Editing a minibinder against a bacterial pterin dehydratase

The surface that this binder covered, on a putative bacterial pterin-4-alpha-carbinolamine dehydratase, consisted of a helix face, the exposed edge of a neighboring strand, and flanking loops. The binder was an 81-residue miniprotein. All structures and binding outcomes described here came from computation, not measurement.

Target sequence: MSNLGQQSCSACSADAPQVTDAEKQTLLKDVPEWQLIVQDGEEQLQRVFTFKNFVQAQAFTNKVADLAEEEGHHPAILLEWGKATVRWWTHKIGGLHKNDFIMAARTDELY

Starting binder sequence: SAAARRRAARRRAVVAAALDLGERLRRALRGDDEPSPVSVEIRDNDPDGPGAVATVRAPGVVEVFEYYDDDDDAVLYRRVN

A model of the two together, with the target as the first chain:
Amino acid sequence: MSNLGQQSCSACSADAPQVTDAEKQTLLKDVPEWQLIVQDGEEQLQRVFTFKNFVQAQAFTNKVADLAEEEGHHPAILLEWGKATVRWWTHKIGGLHKNDFIMAARTDELY
Amino acid sequence: SAAARRRAARRRAVVAAALDLGERLRRALRGDDEPSPVSVEIRDNDPDGPGAVATVRAPGVVEVFEYYDDDDDAVLYRRVN
């Protein structure tokens, strides 16, 4: 259980700064299985979760979708046979906010 | 707020519809214990686009599920293929 997994998302304005490189290095210690990627010019957190079959991957996908609704912050999820690829980022700032790391930690707890 | 609850309900409807179609296609392809070519992608286009977008892919199938904020009573659904 990580310290981030115990936190809830906070409000984020459209002009909030993205997390700094120093902040990312600290926050990533709580979510070491997640990778920093860039997609469509926006920095994101990504993790691939693996399962024995489609049904188990779908059950996990449903849990992440429920978490997203609970917190009011939503990821991209790609469900395939035996895996779910989850990406977190903050659309309104075009990159990463502390909330994304909180959600990554909360997502790990569903696995 | 009532508006926020409607948006959340519509997001859930989009996700549910996409996952339901994905499950039906998986069953039709008998991919329960073996890899199958069915995928479901869920994205949120908040706040400047459709409230949610879900895409279901299988052989010969591409189905897109969307919700638009400008029409409280409409869920835009279209086949792209």

The binder's first strand paired with the target's edge strand, V40 and I42 making backbone hydrogen bonds to target L79 and I77. Its first helix ran from target E69 and H74 to target F54, and the following loop lay against target W81. Each design below was made from, and compared with, the best so far, called the parent.

The first design set P35F and E41Y against the parent, and it was predicted to bind far more weakly. Binder P35 had rested on target W81, while E41, in the first strand, had touched target L78 and formed a salt bridge with target R87. Tyrosine cannot supply that charge, but no reliable bound structure emerged to show which edit mattered.

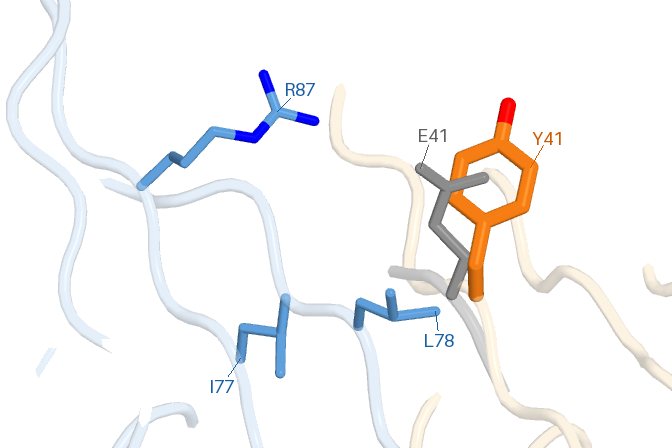
Binder edit E41Y near target I77, L78 and R87, with the old side chain gray, the new one orange and target residues blue. These views use one predicted model apiece and draw its polar contacts as dashes; only those that persist from model to model count as bonds in the text.

Upon L19R and I42V, the complex was predicted to form far less readily. Binder L19, in the first helix, had grazed target Q58, T61, N62 and L79, and I42 had paired with target I77. The new placement was uncertain. Valine keeps the same backbone groups, so lost side-chain bulk or the added charge at 19 seemed likelier causes.

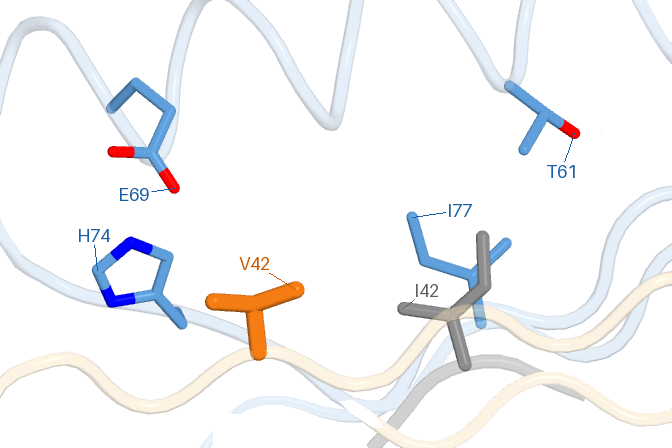
I42V laid onto the earlier design's pose, with target T61, E69, H74 and I77.

Next came R11Q and V38M, and predicted binding worsened greatly. The binder's helical R11 had lain against target E69 and H74, and its loop residue V38 against target F54. The edits altered opposite ends of the interface, and without a dependable model their effects could not be separated.

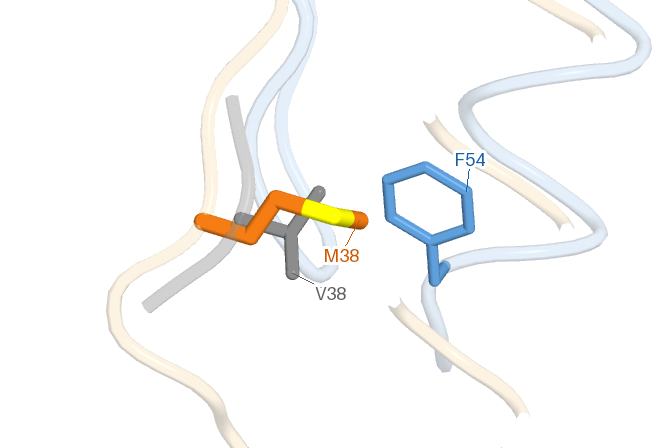
V38M beside target F54.

The design with R11D and E34L was expected to bind far more weakly than the parent. It could not be placed with confidence. Aspartate would put a negative charge near target E69, a plausible repulsion. Binder E34, in the loop, had bonded to target W81 through its backbone, which leucine could in principle still do.

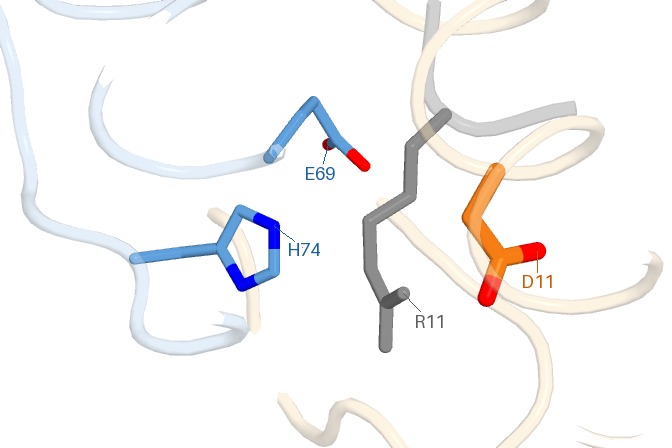
R11D laid onto the earlier design's pose, with target E69 and H74.

With V38Y and R43F, the modelled complex formed far less readily. Binder R43, in the first strand, had sat near the like charge of target R87, so removing it might have brought relief. Any benefit was outweighed, perhaps because tyrosine at 38 crowded target F54, though no trustworthy structure supported this.

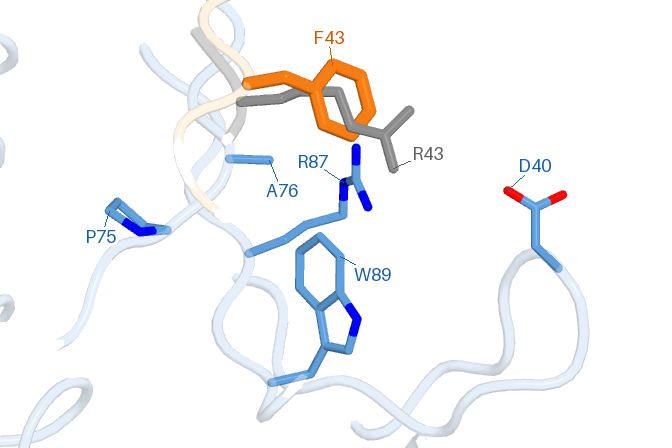
R43F near target P75, A76, R87 and W89.

For R11M and S39N, the consequence was a large drop in predicted binding. Binder S39 had only skimmed target L78, L79 and E80 along the strand edge. Methionine at 11 kept much of arginine's length but lacked a charge to complement target E69. The binder's position was left unresolved.

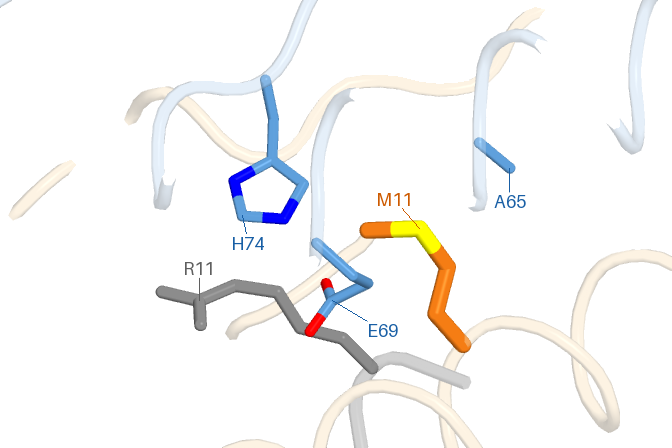
R11M with target A65, E69 and H74.

Pairing R11M with D46P gave a design predicted to bind far more weakly than the parent. Binder D46, in the loop after the first strand, had made only glancing contact with target H91. Again no clear arrangement emerged. The repeat cast suspicion on R11M, although that edit was never tested alone.

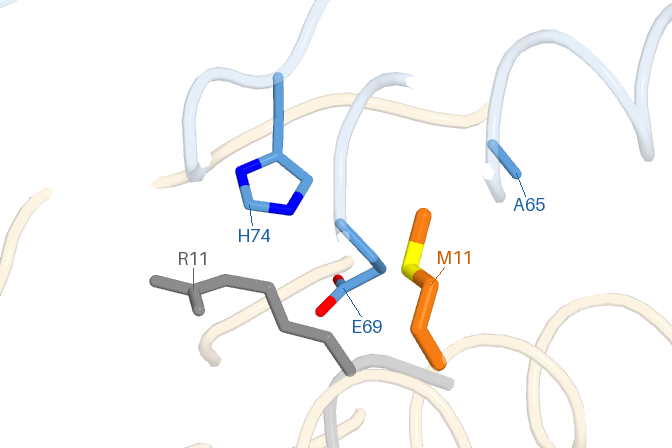
R11M in this design, near target A65, E69 and H74.

Upon E23S and E41F, the complex was expected to form far less readily. The binder's helical E23 had brushed target F54 and Q58. As with the earlier tyrosine, an aromatic ring at 41 removed the charge that had paired with target R87. That was a possible cause, but the new geometry was too uncertain to tell.

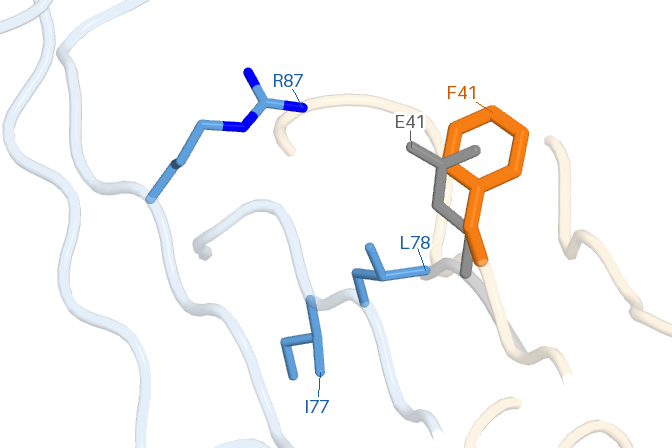
E41F beside target I77, L78 and R87.

The next edits were R11Y and D33V, and predicted binding held about level. Binder Y11 left target E69, packed against target A65 and H74, and hydrogen-bonded to the backbone of target P75. Binder V15 also gained contact with target A65, while loop position 33 lost its faint touch on target W81. Tyrosine's new contacts may have compensated for the missing arginine. Neither edit was kept.

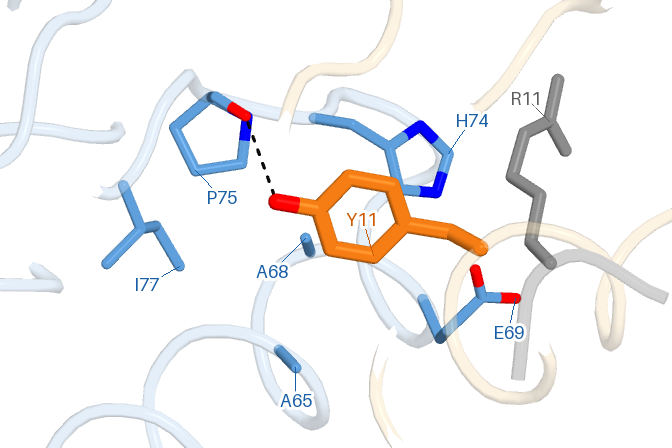
R11Y among target A65, E69, H74 and P75.

Compared with the parent, the R26L and V38F design was computed to bind far more weakly. Both binder positions, one in the helix and one in the loop, pressed on target F54 before and after. The contacts therefore did not explain the loss, although position 38 had once again been enlarged.

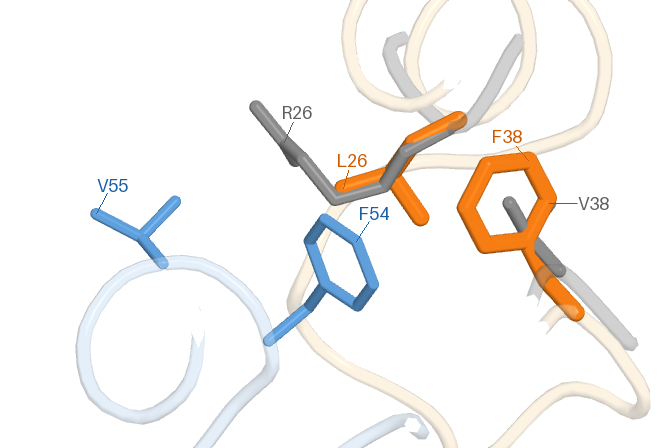
V38F and R26L beside target F54 and V55.

After D32N and V38M, the modelled complex formed less readily. Binder N32 turned light loop contacts into packing on target N53 and V55, a hydrogen bond to the V55 backbone, and a bond from its own backbone to target W81. Binder M38 still met target F54. The added contacts did not account for the decline, which may have reflected methionine's poorer fit. The starting design remained the parent.

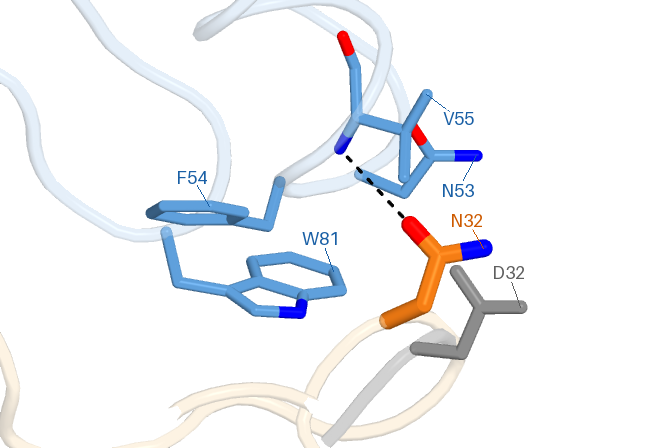
D32N with target N53, F54, V55 and W81.

Then came D44Y and V62P, and predicted binding improved. Binder D44, at the end of the first strand, had packed on and hydrogen-bonded to target H74. Tyrosine gave up that bond but covered both H74 and P75 of the target, and aromatic rings generally pack well against histidine and proline. Binder position 62, in the third strand, had no stable target contact before or after. The contacts pointed to Y44, but an effect of proline on the fold could not be excluded. Both edits passed into the new parent.

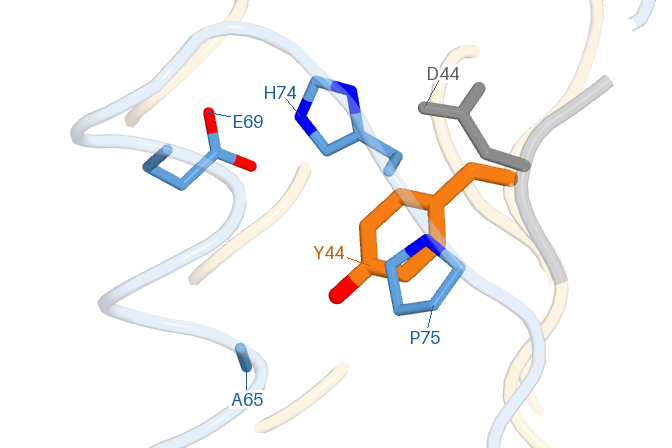
D44Y near target A65, E69, H74 and P75.

Against this parent, the G22I and P35W design was predicted to bind far more weakly. The binder's helical I22 now packed on target F54, and W35 reached target F54 as well as W81. Although binder E41 regained its salt bridge to target R87, binder R26, D32 and E34 lost their respective contacts with target F54, N53 and W81. The added bulk may have displaced these neighbors.

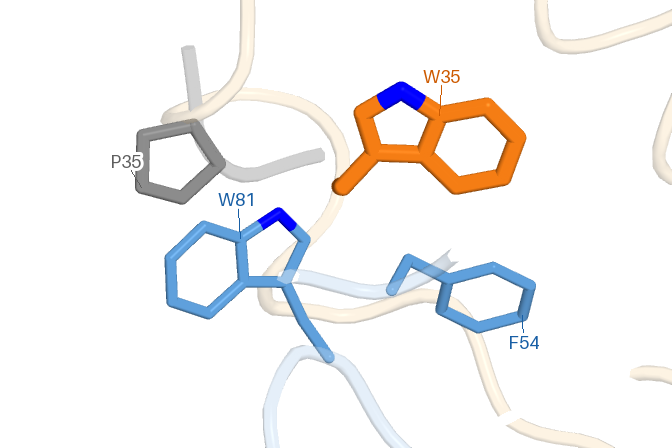
P35W with target F54 and W81, the old binder laid onto the new pose.

Upon S36D and R43N, the complex was computed to form far less readily. Binder loop position 36 still only grazed target W81. Binder N43 shed the like-charge pairing and packed on target A76, E41 bridged to target R87, and Y44 and N45 bonded to the target backbone at P75 and H74. However, binder D32, V38 and V40 lost their packing on target N53, F54 and L79. One end of the strand seemed to tighten at the other's expense.

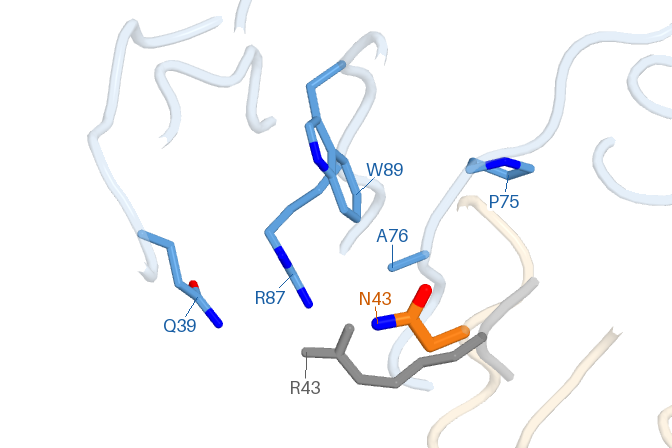
R43N near target P75, A76, R87 and W89.

With S39V and Y44F, predicted binding worsened sharply. Binder V39 gained packing on target L78 and E80, while F44 stayed on target H74 and P75 and added a backbone hydrogen bond to the latter. These contacts offered no explanation. Each edit removed a hydroxyl group, and either could have mattered.

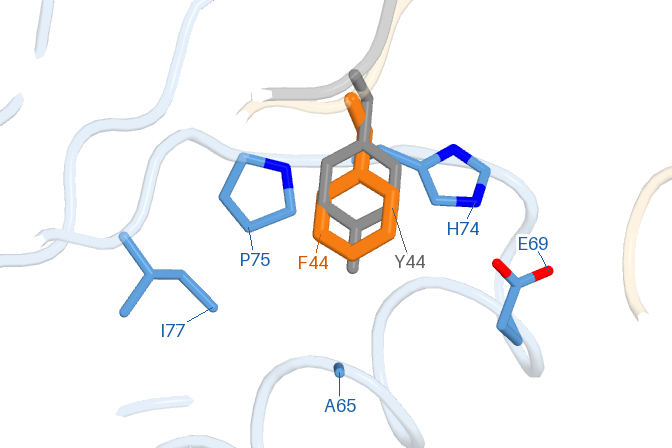
Y44F among target A65, E69, H74, P75 and I77.

The A8Q and Y44T design was expected to bind more weakly than the parent. The binder's helical Q8 reached target E69 with a hydrogen bond, where alanine had hardly made contact. Binder N45 gained packing on target H74 and W89, and E41 bridged to target R87. But T44 touched only target H74, suggesting that a ring spanning to target P75 was worth more than those gains.

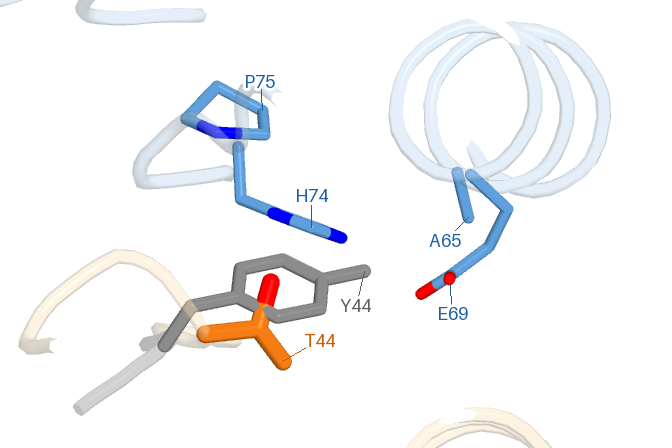
Y44T beside target A65, E69, H74 and P75.

Following R11Y and V15Y, the modelled complex formed far less readily. Binder Y11 repeated its earlier contacts, giving up the parent's salt bridge to target E69. One helical turn away, Y15 packed on and bonded to target T61. The first strand gained contacts too, but binder D32, E34 and V38 lost theirs with target N53, W81 and F54. Since R11Y had been tolerated before, bulk at 15 or crowding with binder Y44 might have tilted the loop away.

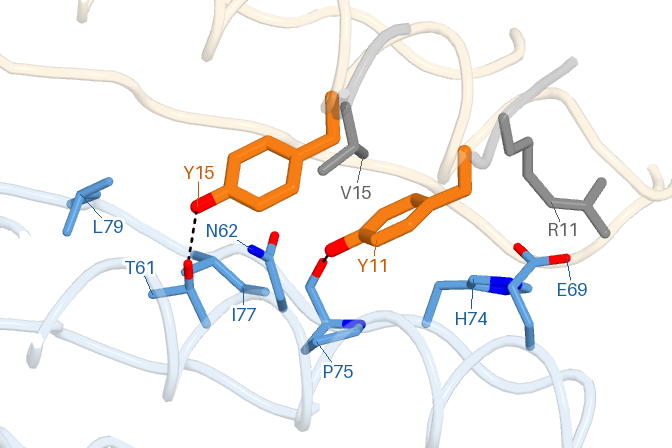
R11Y and V15Y with target T61, N62, E69, H74 and P75.

For E34L and Y44F, the result was a decline in predicted binding. Binder L34 kept the backbone bond to target W81, and F44 kept the packing on target H74 and P75. Only binder D32's contact with target N53 disappeared. Another loss with phenylalanine hinted that tyrosine's hydroxyl mattered, though no contact showed why.

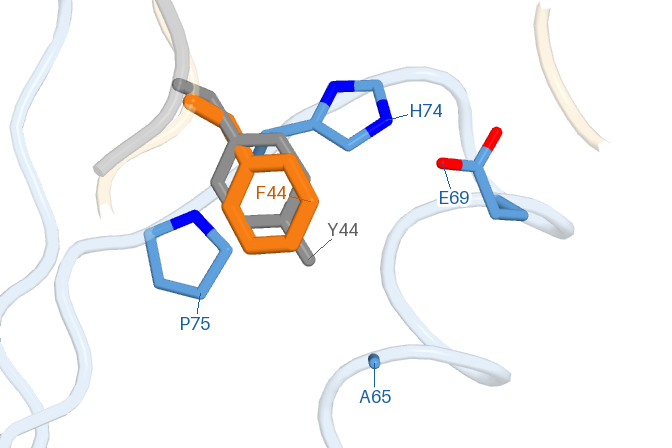
Y44F in this design, near target A65, E69, H74 and P75.

The E23R and R26Q design was predicted to bind more tightly than the parent. Where binder E23 had only brushed the target helix, R23 packed along target F54, V55 and Q58, and Q26 maintained contact with F54. Binder L19 gained packing on target T61, and binder D33 hydrogen-bonded to target N53 as D32 lost its packing there. Arginine's long side chain plausibly suited this partly hydrophobic, partly polar patch, but the credit belonged to the pair. Both edits were kept.

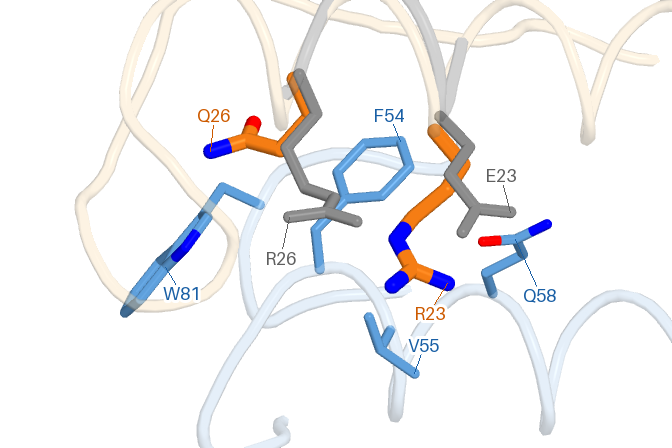
E23R and R26Q beside target F54, V55, Q58 and W81.

The best design overall carried E23R, R26Q, D44Y and V62P. It was predicted to bind far better than the start, with a confidently modelled interface.

Final binder sequence: SAAARRRAARRRAVVAAALDLGRRLQRALRGDDEPSPVSVEIRYNDPDGPGAVATVRAPGVPEVFEYYDDDDDAVLYRRVN

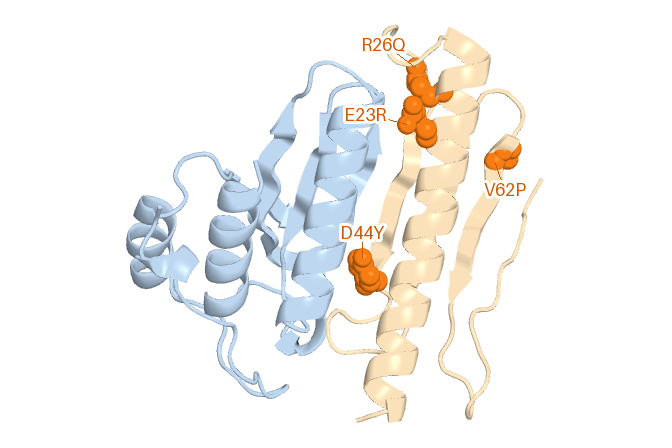
The whole final complex, with the target pale blue, the binder pale orange and side chains that differ from the start as orange spheres.

Taken together, the predictions favored a binder that paired V40 and I42 with the target's strand edge at L79 and I77 and held both flanks. On one flank, they favored tyrosine at binder position 44, over target H74 and P75, with binder R11 and R12 forming salt bridges to target E69 and D66. On the other, they favored long polar side chains at binder positions 23 and 26 around target F54, a compact valine at 38, and a loop presenting P35 and backbone hydrogen bonds to target W81. Between the flanks, binder L19 lay on the target helix and E41 on target L78.

The predictions disfavored designs with extra bulk at binder positions 15, 22, 35 or 38, aromatic rings at 41, phenylalanine or threonine in place of Y44, or glutamine, aspartate or methionine at 11. Designs replacing binder R43 also lost, despite its proximity to target R87. Because edits always came in pairs, these preferences remained inferences. More broadly, new contacts did not improve predicted binding when they came at the cost of the binder's hold on target F54 or W81.